# Shaping a nanobody against a RelE/StbE family toxin

The surface our starting nanobody covers lies mostly on two helices near the target's N terminus, where hydrophobic side chains sit among asparagines and lysines. The target is a type II toxin-antitoxin mRNA interferase of the RelE/StbE family, from Eggerthellaceae.

Target: MEPLPSFVRDVKRLLKRHADIAKLNTVVNLIAENTTASTKTLEQRHNMHVLKGPWKGHRECHVCNAGDWLLIWVVDHGVAYLERTGSHDELFR

Starting nanobody: QVQLQESGGGLVQAGGSLRLSCAVSGIPFSIYVMYWYRQAPGKQRELVAIILKGNITVYADSAKGRFTISRDNTKNTVYLQMDNLKPEDTAVYYCNARDEDNSYWGQGTQVTVSS

This is the structural model for those sequences.
């Protein structure tokens, strides 16, 4: 699992806004585990799905049930690349 | 009981290096976010570095390029390698472990950088 520079910049922004990074880390742990059970948790509790259009093949989930906080990643040759995290406006504008 | 024990502090000349360690017990270490903070006399405690799962690291601007946070999940230990130290880095350094519900602090280790 590899964080892209864009993901690191997004996390730094979230830290400055006092976001609860422990919630983000819960999702990162599920992605890193990469088991049938962790994937099911991502789908059921974090609304994970595969994106379409310009982000085709990338995955998205919600970090928490409340609020507007997404995490976007892609799996390539067995490696999860963490791409972006933040609000819909920050990621899709 | 949860324990965080910092070590590796001390007196060092400007330009020198130190490696801080924080040994953690009583929590499932590998799933916690680990932080290093510091507090200089008369100043507020400030974040230095953070490490998430998968060795995702973020640094304060004052630490960028000079400090490296790392973790060893087999030893339940987080490290702060500090290079090219400056008098401005003089502070008590604290480790902090957080999950969604809990936050645990160490007692701190003094770092003093002489000119």
């Amino acid at each position: 699992m590899e964080p892209l520079p864009s993901f690191v910049r997004d996390v730094k922004r979230l830290l400055k806004r006092h976001a609860d990074i422990a919630k983000l880390n819960t999702v990162v742990n599920l992605i890193a585990e990469n088991t049938t059970a962790s994937t099911k948790t991502l789908e059921q509790r974090h609304n994970m799905h595969v994106l379409k259009g310009p982000w085709k093949g990338h995955r998205e989930c919600h970090v928490c049930n409340a609020g507007d906080w997404l995490l976007i990643w892609v799996v390539d040759h067995g490696v999860a690349y963490l791409e972006r995290t933040g609000s819909h406006d920050e990621l899709f504008r | 009981q949860v324990q965080l024990q910092e070590s590796g502090g001390g007196l060092v000349q400007a330009g020198g290096s130190l490696r801080l360690s924080c040994a953690v017990s009583g929590i499932p270490f590998s799933i916690y976010v680990m932080y290093w903070y510091r507090q200089a006399p008369g100043k507020q405690r400030e974040l230095v570095a953070i490490i998430l799962k998968g060795n995702i690291t973020v640094y304060a601007d004052s630490a960028k390029g000079r400090f490296t946070i790392s973790r060893d999940n087999t030893k339940n230990t987080v490290y702060l390698q500090m290079d090219n130290l400056k008098p401005e880095d003089t502070a008590v350094y604290y480790c902090n472990a957080r999950d969604e519900d809990n936050s645990y602090w160490g007692q701190g280790t003094q770092v003093t950088v002489s000119s």

All structures and outcomes here are computed predictions, not laboratory measurements. Numbering runs sequentially along each chain and follows no antibody scheme. Each trial makes replacements in the current lead, the best nanobody so far.

## 1. Val58Ser

Val58, in CDR2, rests against target Val11, Lys12 and Leu15. Is serine here beneficial, detrimental or neutral?

Beneficial, by prediction, and it becomes the current lead. Ser58 only grazes Lys12 and Leu15, while binder Ile56 gains packing against target Val8 and Val11. Its neighbour may settle better, but other contacts are lost, so the cause is uncertain.

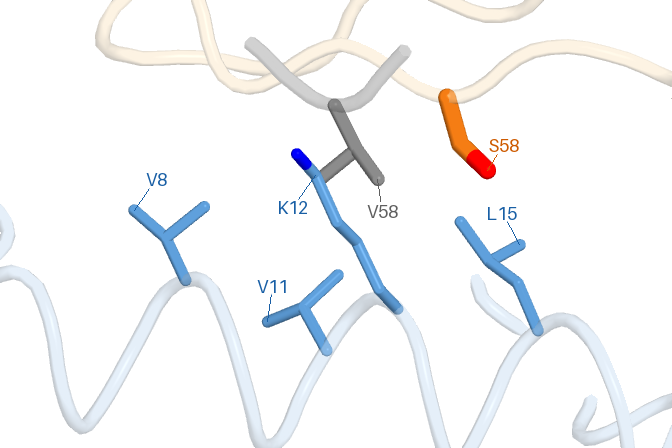
Val58Ser, with the old side chain gray, the new one orange, and target Val8, Val11, Lys12 and Leu15 blue. Dashes in these pictures mark polar contacts in a single prediction; a bond that most other predictions lack is treated as absent in the text.

## 2. Ser30Asn/Tyr35Arg/Ser58Asp

Ser30 brushes target Asn29, Tyr35 brushes Ile21, and Ser58 grazes Lys12 and Leu15. Should this variant bind worse than the current lead?

Yes, it is predicted to be far worse. The nanobody adopts a different pose, pairing Arg35 with target Glu2 and Asp58 with target Arg9. The new charges may favor partners outside the original site.

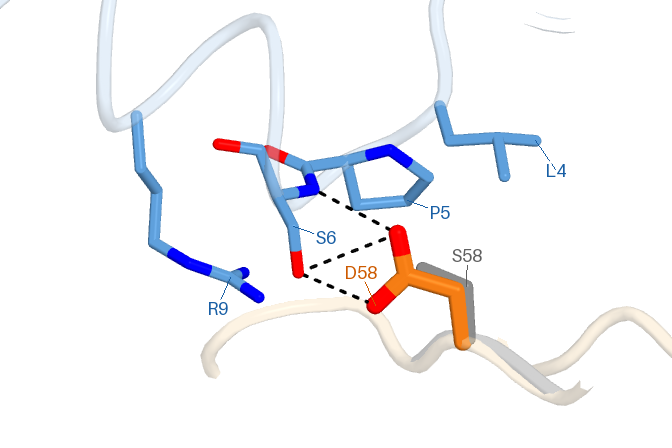
Ser58Asp with target Leu4, Pro5, Ser6 and Arg9, the earlier binder overlaid on the variant's pose.

## 3. Leu52Phe/Thr57Ser/Glu100Pro

Leu52 lies against target Ile21, Thr57 skims Lys12, and Glu100 makes a salt bridge to Lys23 and a hydrogen bond to Thr26. Is the variant a weaker or stronger partner?

Far weaker, in the prediction, with no reliable placement. Proline cannot reproduce glutamate's polar bonds, and phenylalanine may crowd the helix.

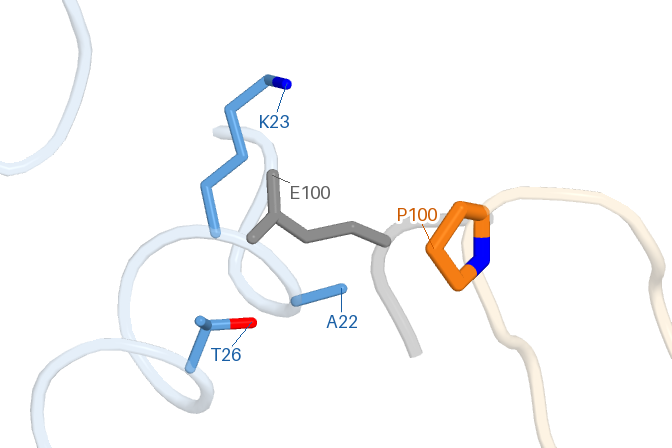
Glu100Pro overlaid on the earlier pose, with target Ala22, Lys23 and Thr26.

## 4. Ser30Lys/Ile31Thr/Lys53Arg

Ser30 brushes target Asn29, while Ile31 packs against it and makes backbone hydrogen bonds to Asn25 and Asn29. Lys53 has a backbone bond to target Asn25 and leans on Val28. Do these replacements help, hurt or do nothing?

They are predicted to help, and all three carry forward. Thr31 and Arg53 keep the old contacts, and Arg53 adds a hydrogen bond to target Asn29. Arginine's branched, donor-rich tip is a plausible reason, though its effect is not isolated.

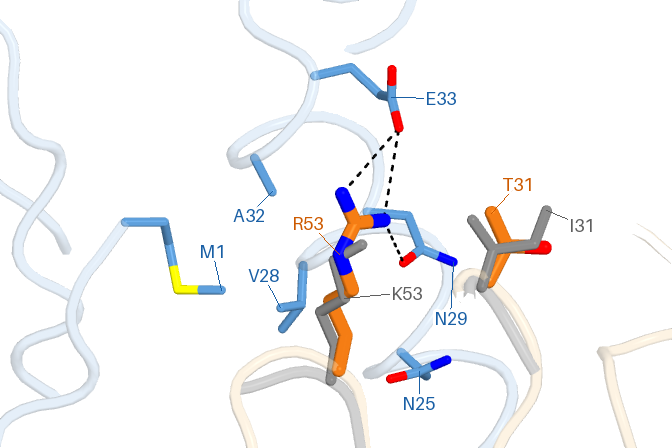
Lys53Arg and Ile31Thr with target Asn25, Val28, Asn29, Ala32 and Glu33.

## 5. Val33Ile/Arg53Trp/Gly54Arg

Val33 meets target Ile21 and Asn25, Arg53 engages Asn25, Val28 and Asn29, and Gly54 skims Met1 and Pro3. Should we expect worse binding?

Yes, modelled binding is worse. Trp53 spreads over target Met1, Phe7, Leu24, Asn25 and Val28, and Arg54 pairs with target Glu2. But position 53 loses its Asn29 bond, and binder Ile50, Leu52 and Ile56 each lose packing, suggesting that added bulk disturbs the fit.

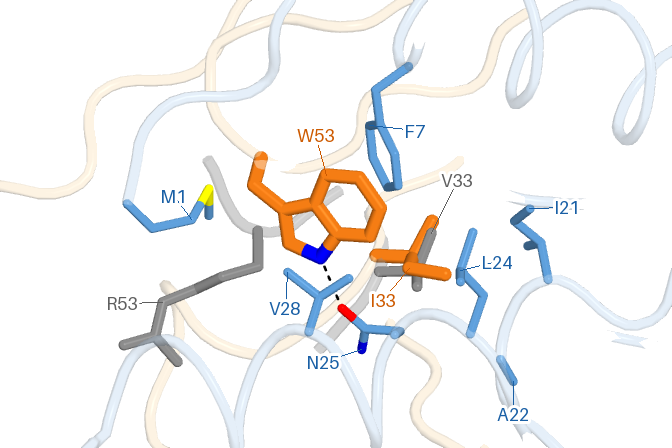
Arg53Trp and Val33Ile with target Met1, Phe7, Ile21, Leu24, Asn25 and Val28.

## 6. Pro28Ile

Pro28, in CDR1, has no lasting contact with the target. Does isoleucine make a weaker or stronger partner?

Apparently neither: predicted binding is about the same, and the current lead stays. Ile28 also makes no lasting contact, which probably explains the indifference.

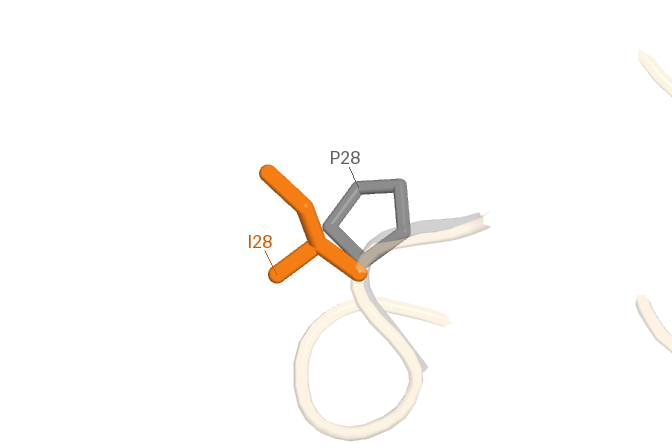
Pro28Ile, with no target residue near enough to draw.

## 7. Tyr32Phe/Leu52Thr/Ser58Met

Tyr32 lightly touches target Asn25, Leu52 covers Ile21, and Ser58 grazes Lys12 and Leu15. Would you call this set beneficial, detrimental or neutral?

Detrimental, as computed. The pose changes, with Thr52 hydrogen bonding to target Asp76 and Met58 lying against target Leu4, Val74, Tyr81 and Glu83. Losing leucine may loosen the hold on the original site.

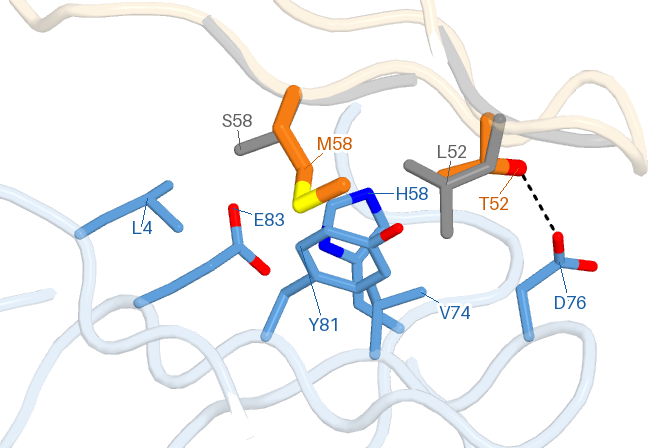
Ser58Met and Leu52Thr with target Leu4, Val74, Asp76, Tyr81 and Glu83, the earlier binder overlaid on the variant's pose.

## 8. Tyr32Asn/Leu52Asn/Asp99Tyr

Leu52 sits on target Ile21, while Tyr32 and Asp99 just reach target Asn25 and Ala22, respectively. Should this variant fall behind the current lead?

Yes, far behind in predicted binding, and no convincing pose emerges. Polar asparagine at 52 probably suits the hydrophobic Ile21 poorly, although the other replacements may contribute.

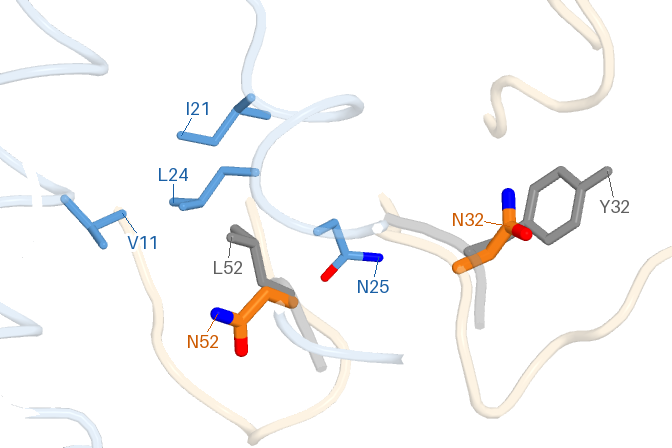
Leu52Asn and Tyr32Asn overlaid on the earlier pose, with target Val11, Ile21, Leu24 and Asn25.

## 9. Thr31Ile/Ile56Leu/Thr57Tyr

Thr31 makes backbone bonds to target Asn25 and Asn29, Ile56 nestles among Pro3, Phe7, Val8 and Val11, and Thr57 skims Lys12. Is the resulting partner weaker or stronger?

Much weaker, the prediction says. Ile31 and Leu56 keep the same partners and Tyr57 brushes target Val8 and Lys12, but binder Arg53 loses its backbone bond to Asn25. CDR2 may have shifted, though the contacts hardly explain so large a drop.

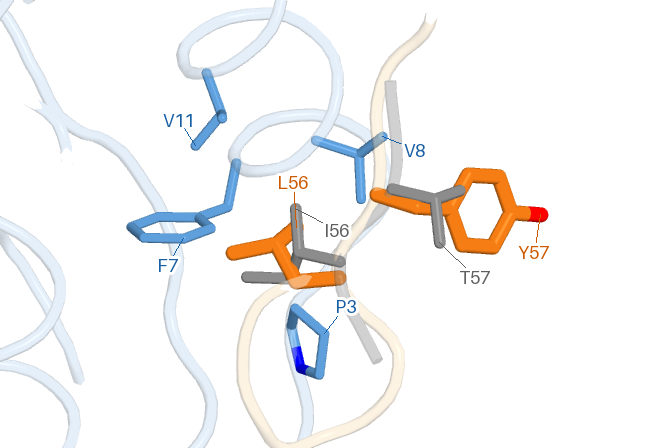
Ile56Leu and Thr57Tyr with target Pro3, Phe7, Val8 and Val11.

## 10. Lys30Phe/Ile56Trp/Ser58Asp

Lys30 brushes target Asn29, Ile56 occupies the patch around Phe7, and Ser58 grazes Lys12 and Leu15. Is this a gain, a loss or a draw?

A large predicted loss, without a dependable pose. Tryptophan may be too big for the patch, and aspartate may be unwelcome beside target Leu15.

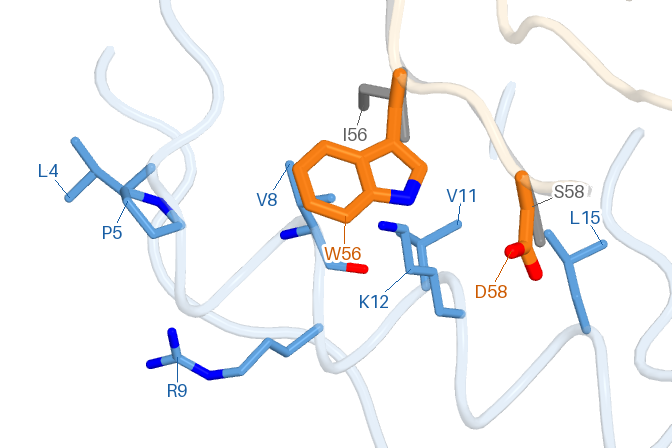
Ile56Trp and Ser58Asp overlaid on the earlier pose, with target Val8, Val11, Lys12 and Leu15.

## 11. Tyr35Val/Leu52His/Asp99Trp

Leu52 packs against target Ile21, which Tyr35 also brushes, and Asp99 just reaches target Ala22. Should binding suffer?

Yes, severely in the prediction, and the nanobody's position is uncertain. Histidine may be a poor substitute for leucine's nonpolar surface, but the accompanying size changes could also matter.

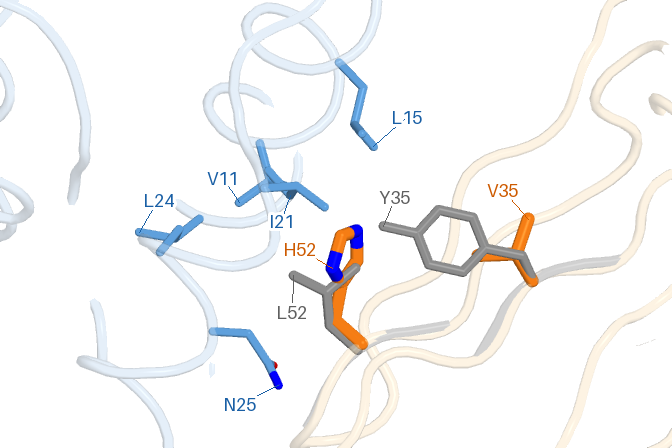
Leu52His and Tyr35Val overlaid on the earlier pose, with target Leu15, Ile21, Leu24 and Asn25.

## 12. Tyr32Trp/Thr57Lys/Asp99Asn

These rim residues lightly touch target Asn25, Lys12 and Ala22, respectively. Do their replacements give a weaker or stronger partner?

Stronger, as modelled, and this becomes the current lead. The new side chains still make only glancing contacts. Elsewhere, binder Arg53 gains packing with target Ala32, Ile56 reaches target Val28, and binder Asp61 forms a salt bridge with Lys12. Binder Lys64 also loses a like-charge approach to target Lys16. The benefit may therefore be indirect, and no single replacement can claim it.

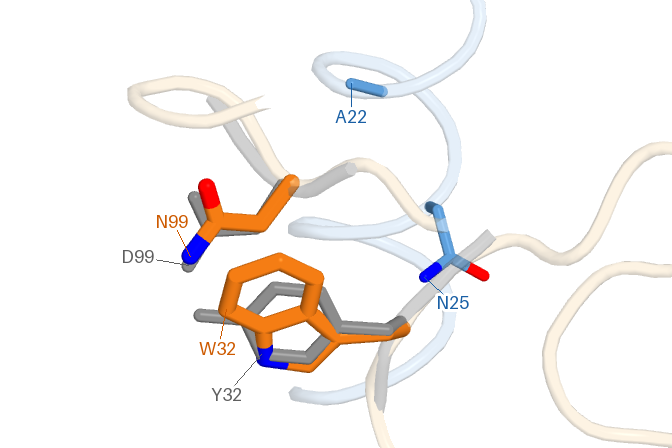
Tyr32Trp and Asp99Asn with target Ala22 and Asn25.

## 13. Leu52Glu/Ile56Val/Tyr59Phe

Leu52 now meets target Ile21 and Asn25, Ile56 contacts Pro3, Phe7, Val11 and Val28, and Tyr59 skims Lys12. Is the change helpful, harmful or neutral?

Very harmful, by prediction, leaving no trustworthy pose. Placing a charge against target Ile21 while shortening residue 56 probably undermines the hydrophobic centre.

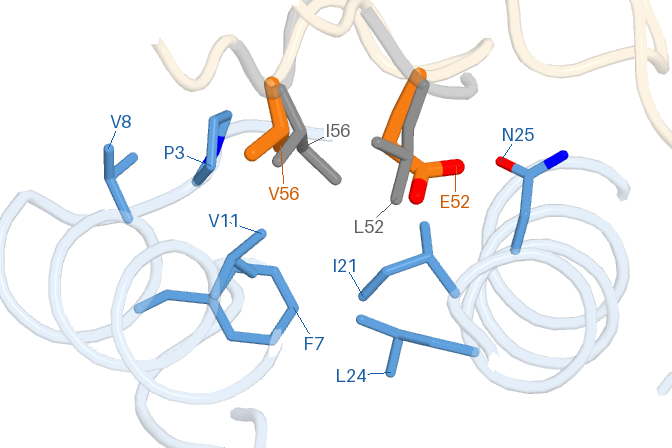
Ile56Val and Leu52Glu overlaid on the earlier pose, with target Pro3, Phe7, Val11, Ile21 and Asn25.

## 14. Ser58Val/Arg98Lys/Asp101Glu

Ser58 grazes target Lys12 and Leu15, while CDR3's Arg98 and Asp101 have no persistent target contact. Should this bind worse than the current lead?

No, it is predicted to bind about equally, and the lead stays. Val58 again packs against target Val11, Lys12 and Leu15, while binder Ile56 trades Val11 for target Leu82. These changes may cancel, so serine's earlier advantage seems to depend on context.

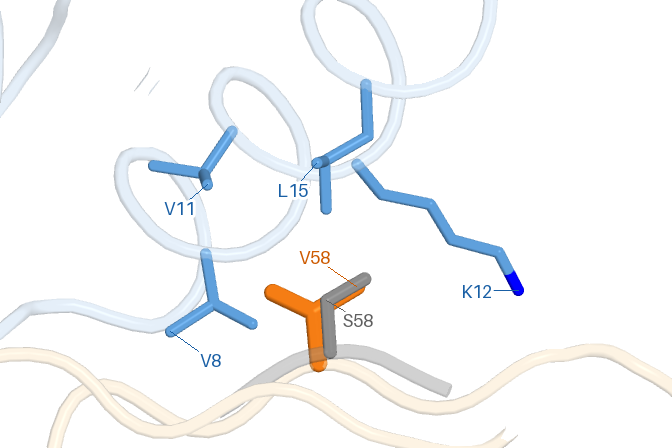
Ser58Val with target Val8, Val11, Lys12 and Leu15.

## 15. Arg53Lys/Ser58Val/Asn102Gly

Arg53's contacts now include a hydrogen bond to target Asn29 and a salt bridge to Glu33. Ser58 grazes target Lys12 and Leu15, and Asn102 has no stable target contact. Weaker or stronger?

Far weaker, as computed. Lys53 keeps the packing and backbone bond but loses both of those polar links, and Val58 packs as before. Since valine was tolerated in the previous trial, losing arginine is the likelier cause, though Gly102 could also loosen CDR3.

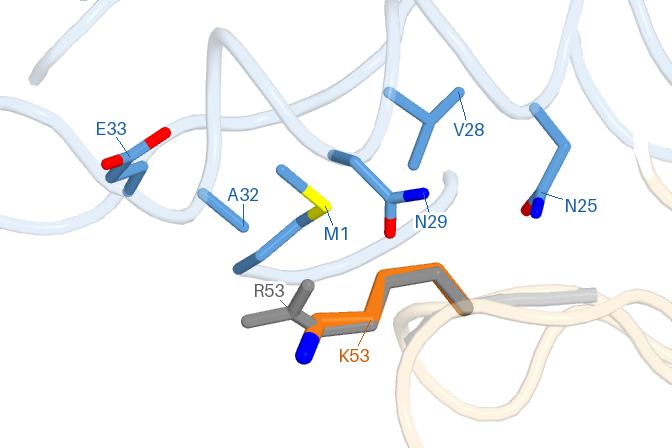
Arg53Lys with target Asn25, Val28, Asn29, Ala32 and Glu33.

## 16. Leu52Asn/Ile56Val/Tyr59Asp

Leu52 covers target Ile21 and Asn25, Ile56 spans Pro3, Phe7, Val11 and Val28, and Tyr59 skims Lys12. Which fits: beneficial, detrimental or neutral?

Strongly detrimental, in the prediction, with no credible placement. All three replacements remove nonpolar surface from CDR2, which may leave too little to cover the helices.

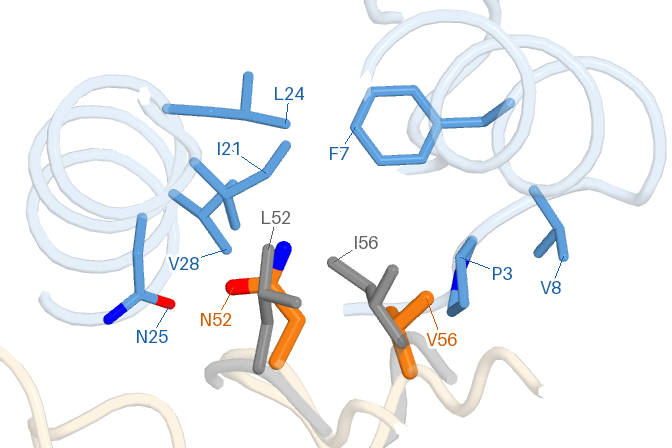
Ile56Val and Leu52Asn overlaid on the earlier pose, with target Pro3, Phe7, Ile21, Asn25 and Val28.

## What this target wants

The best design comes from trial 12 and is predicted to bind far better than the start, with a confidently modelled interface. It carries Ser30Lys/Ile31Thr/Tyr32Trp/Lys53Arg/Thr57Lys/Val58Ser/Asp99Asn.

Final nanobody: QVQLQESGGGLVQAGGSLRLSCAVSGIPFKTWVMYWYRQAPGKQRELVAIILRGNIKSYADSAKGRFTISRDNTKNTVYLQMDNLKPEDTAVYYCNARNEDNSYWGQGTQVTVSS

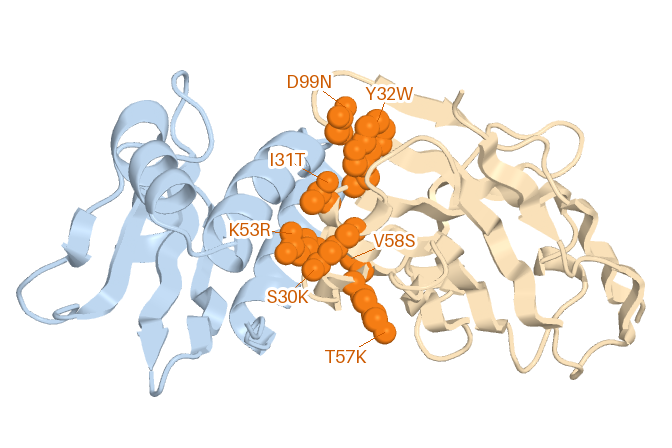
The final complex, target pale blue and binder pale orange, with side chains that differ from the start as orange spheres.

The predictions favor an aliphatic centre: binder Val33, Ile50 and Leu52 around target Ile21, and Ile56 against target Pro3, Phe7, Val11 and Val28. Around it, they favor arginine at 53 to reach target Asn29 and Glu33, and backbone bonds from positions 31 and 53 to target Asn25. The best design also keeps two acids, Asp61 and Glu100, facing target Lys12 and Lys23. Position 58 does best with something small and uncharged, either serine or valine.

The predictions argue against lysine or tryptophan at 53, aspartate at 58, polar or aromatic residues at 52, and even conservative replacements at 56. Every variant altering Leu52 or Ile56 fares worse, although each carries other replacements too. The safest inference is to preserve that centre and explore its rim.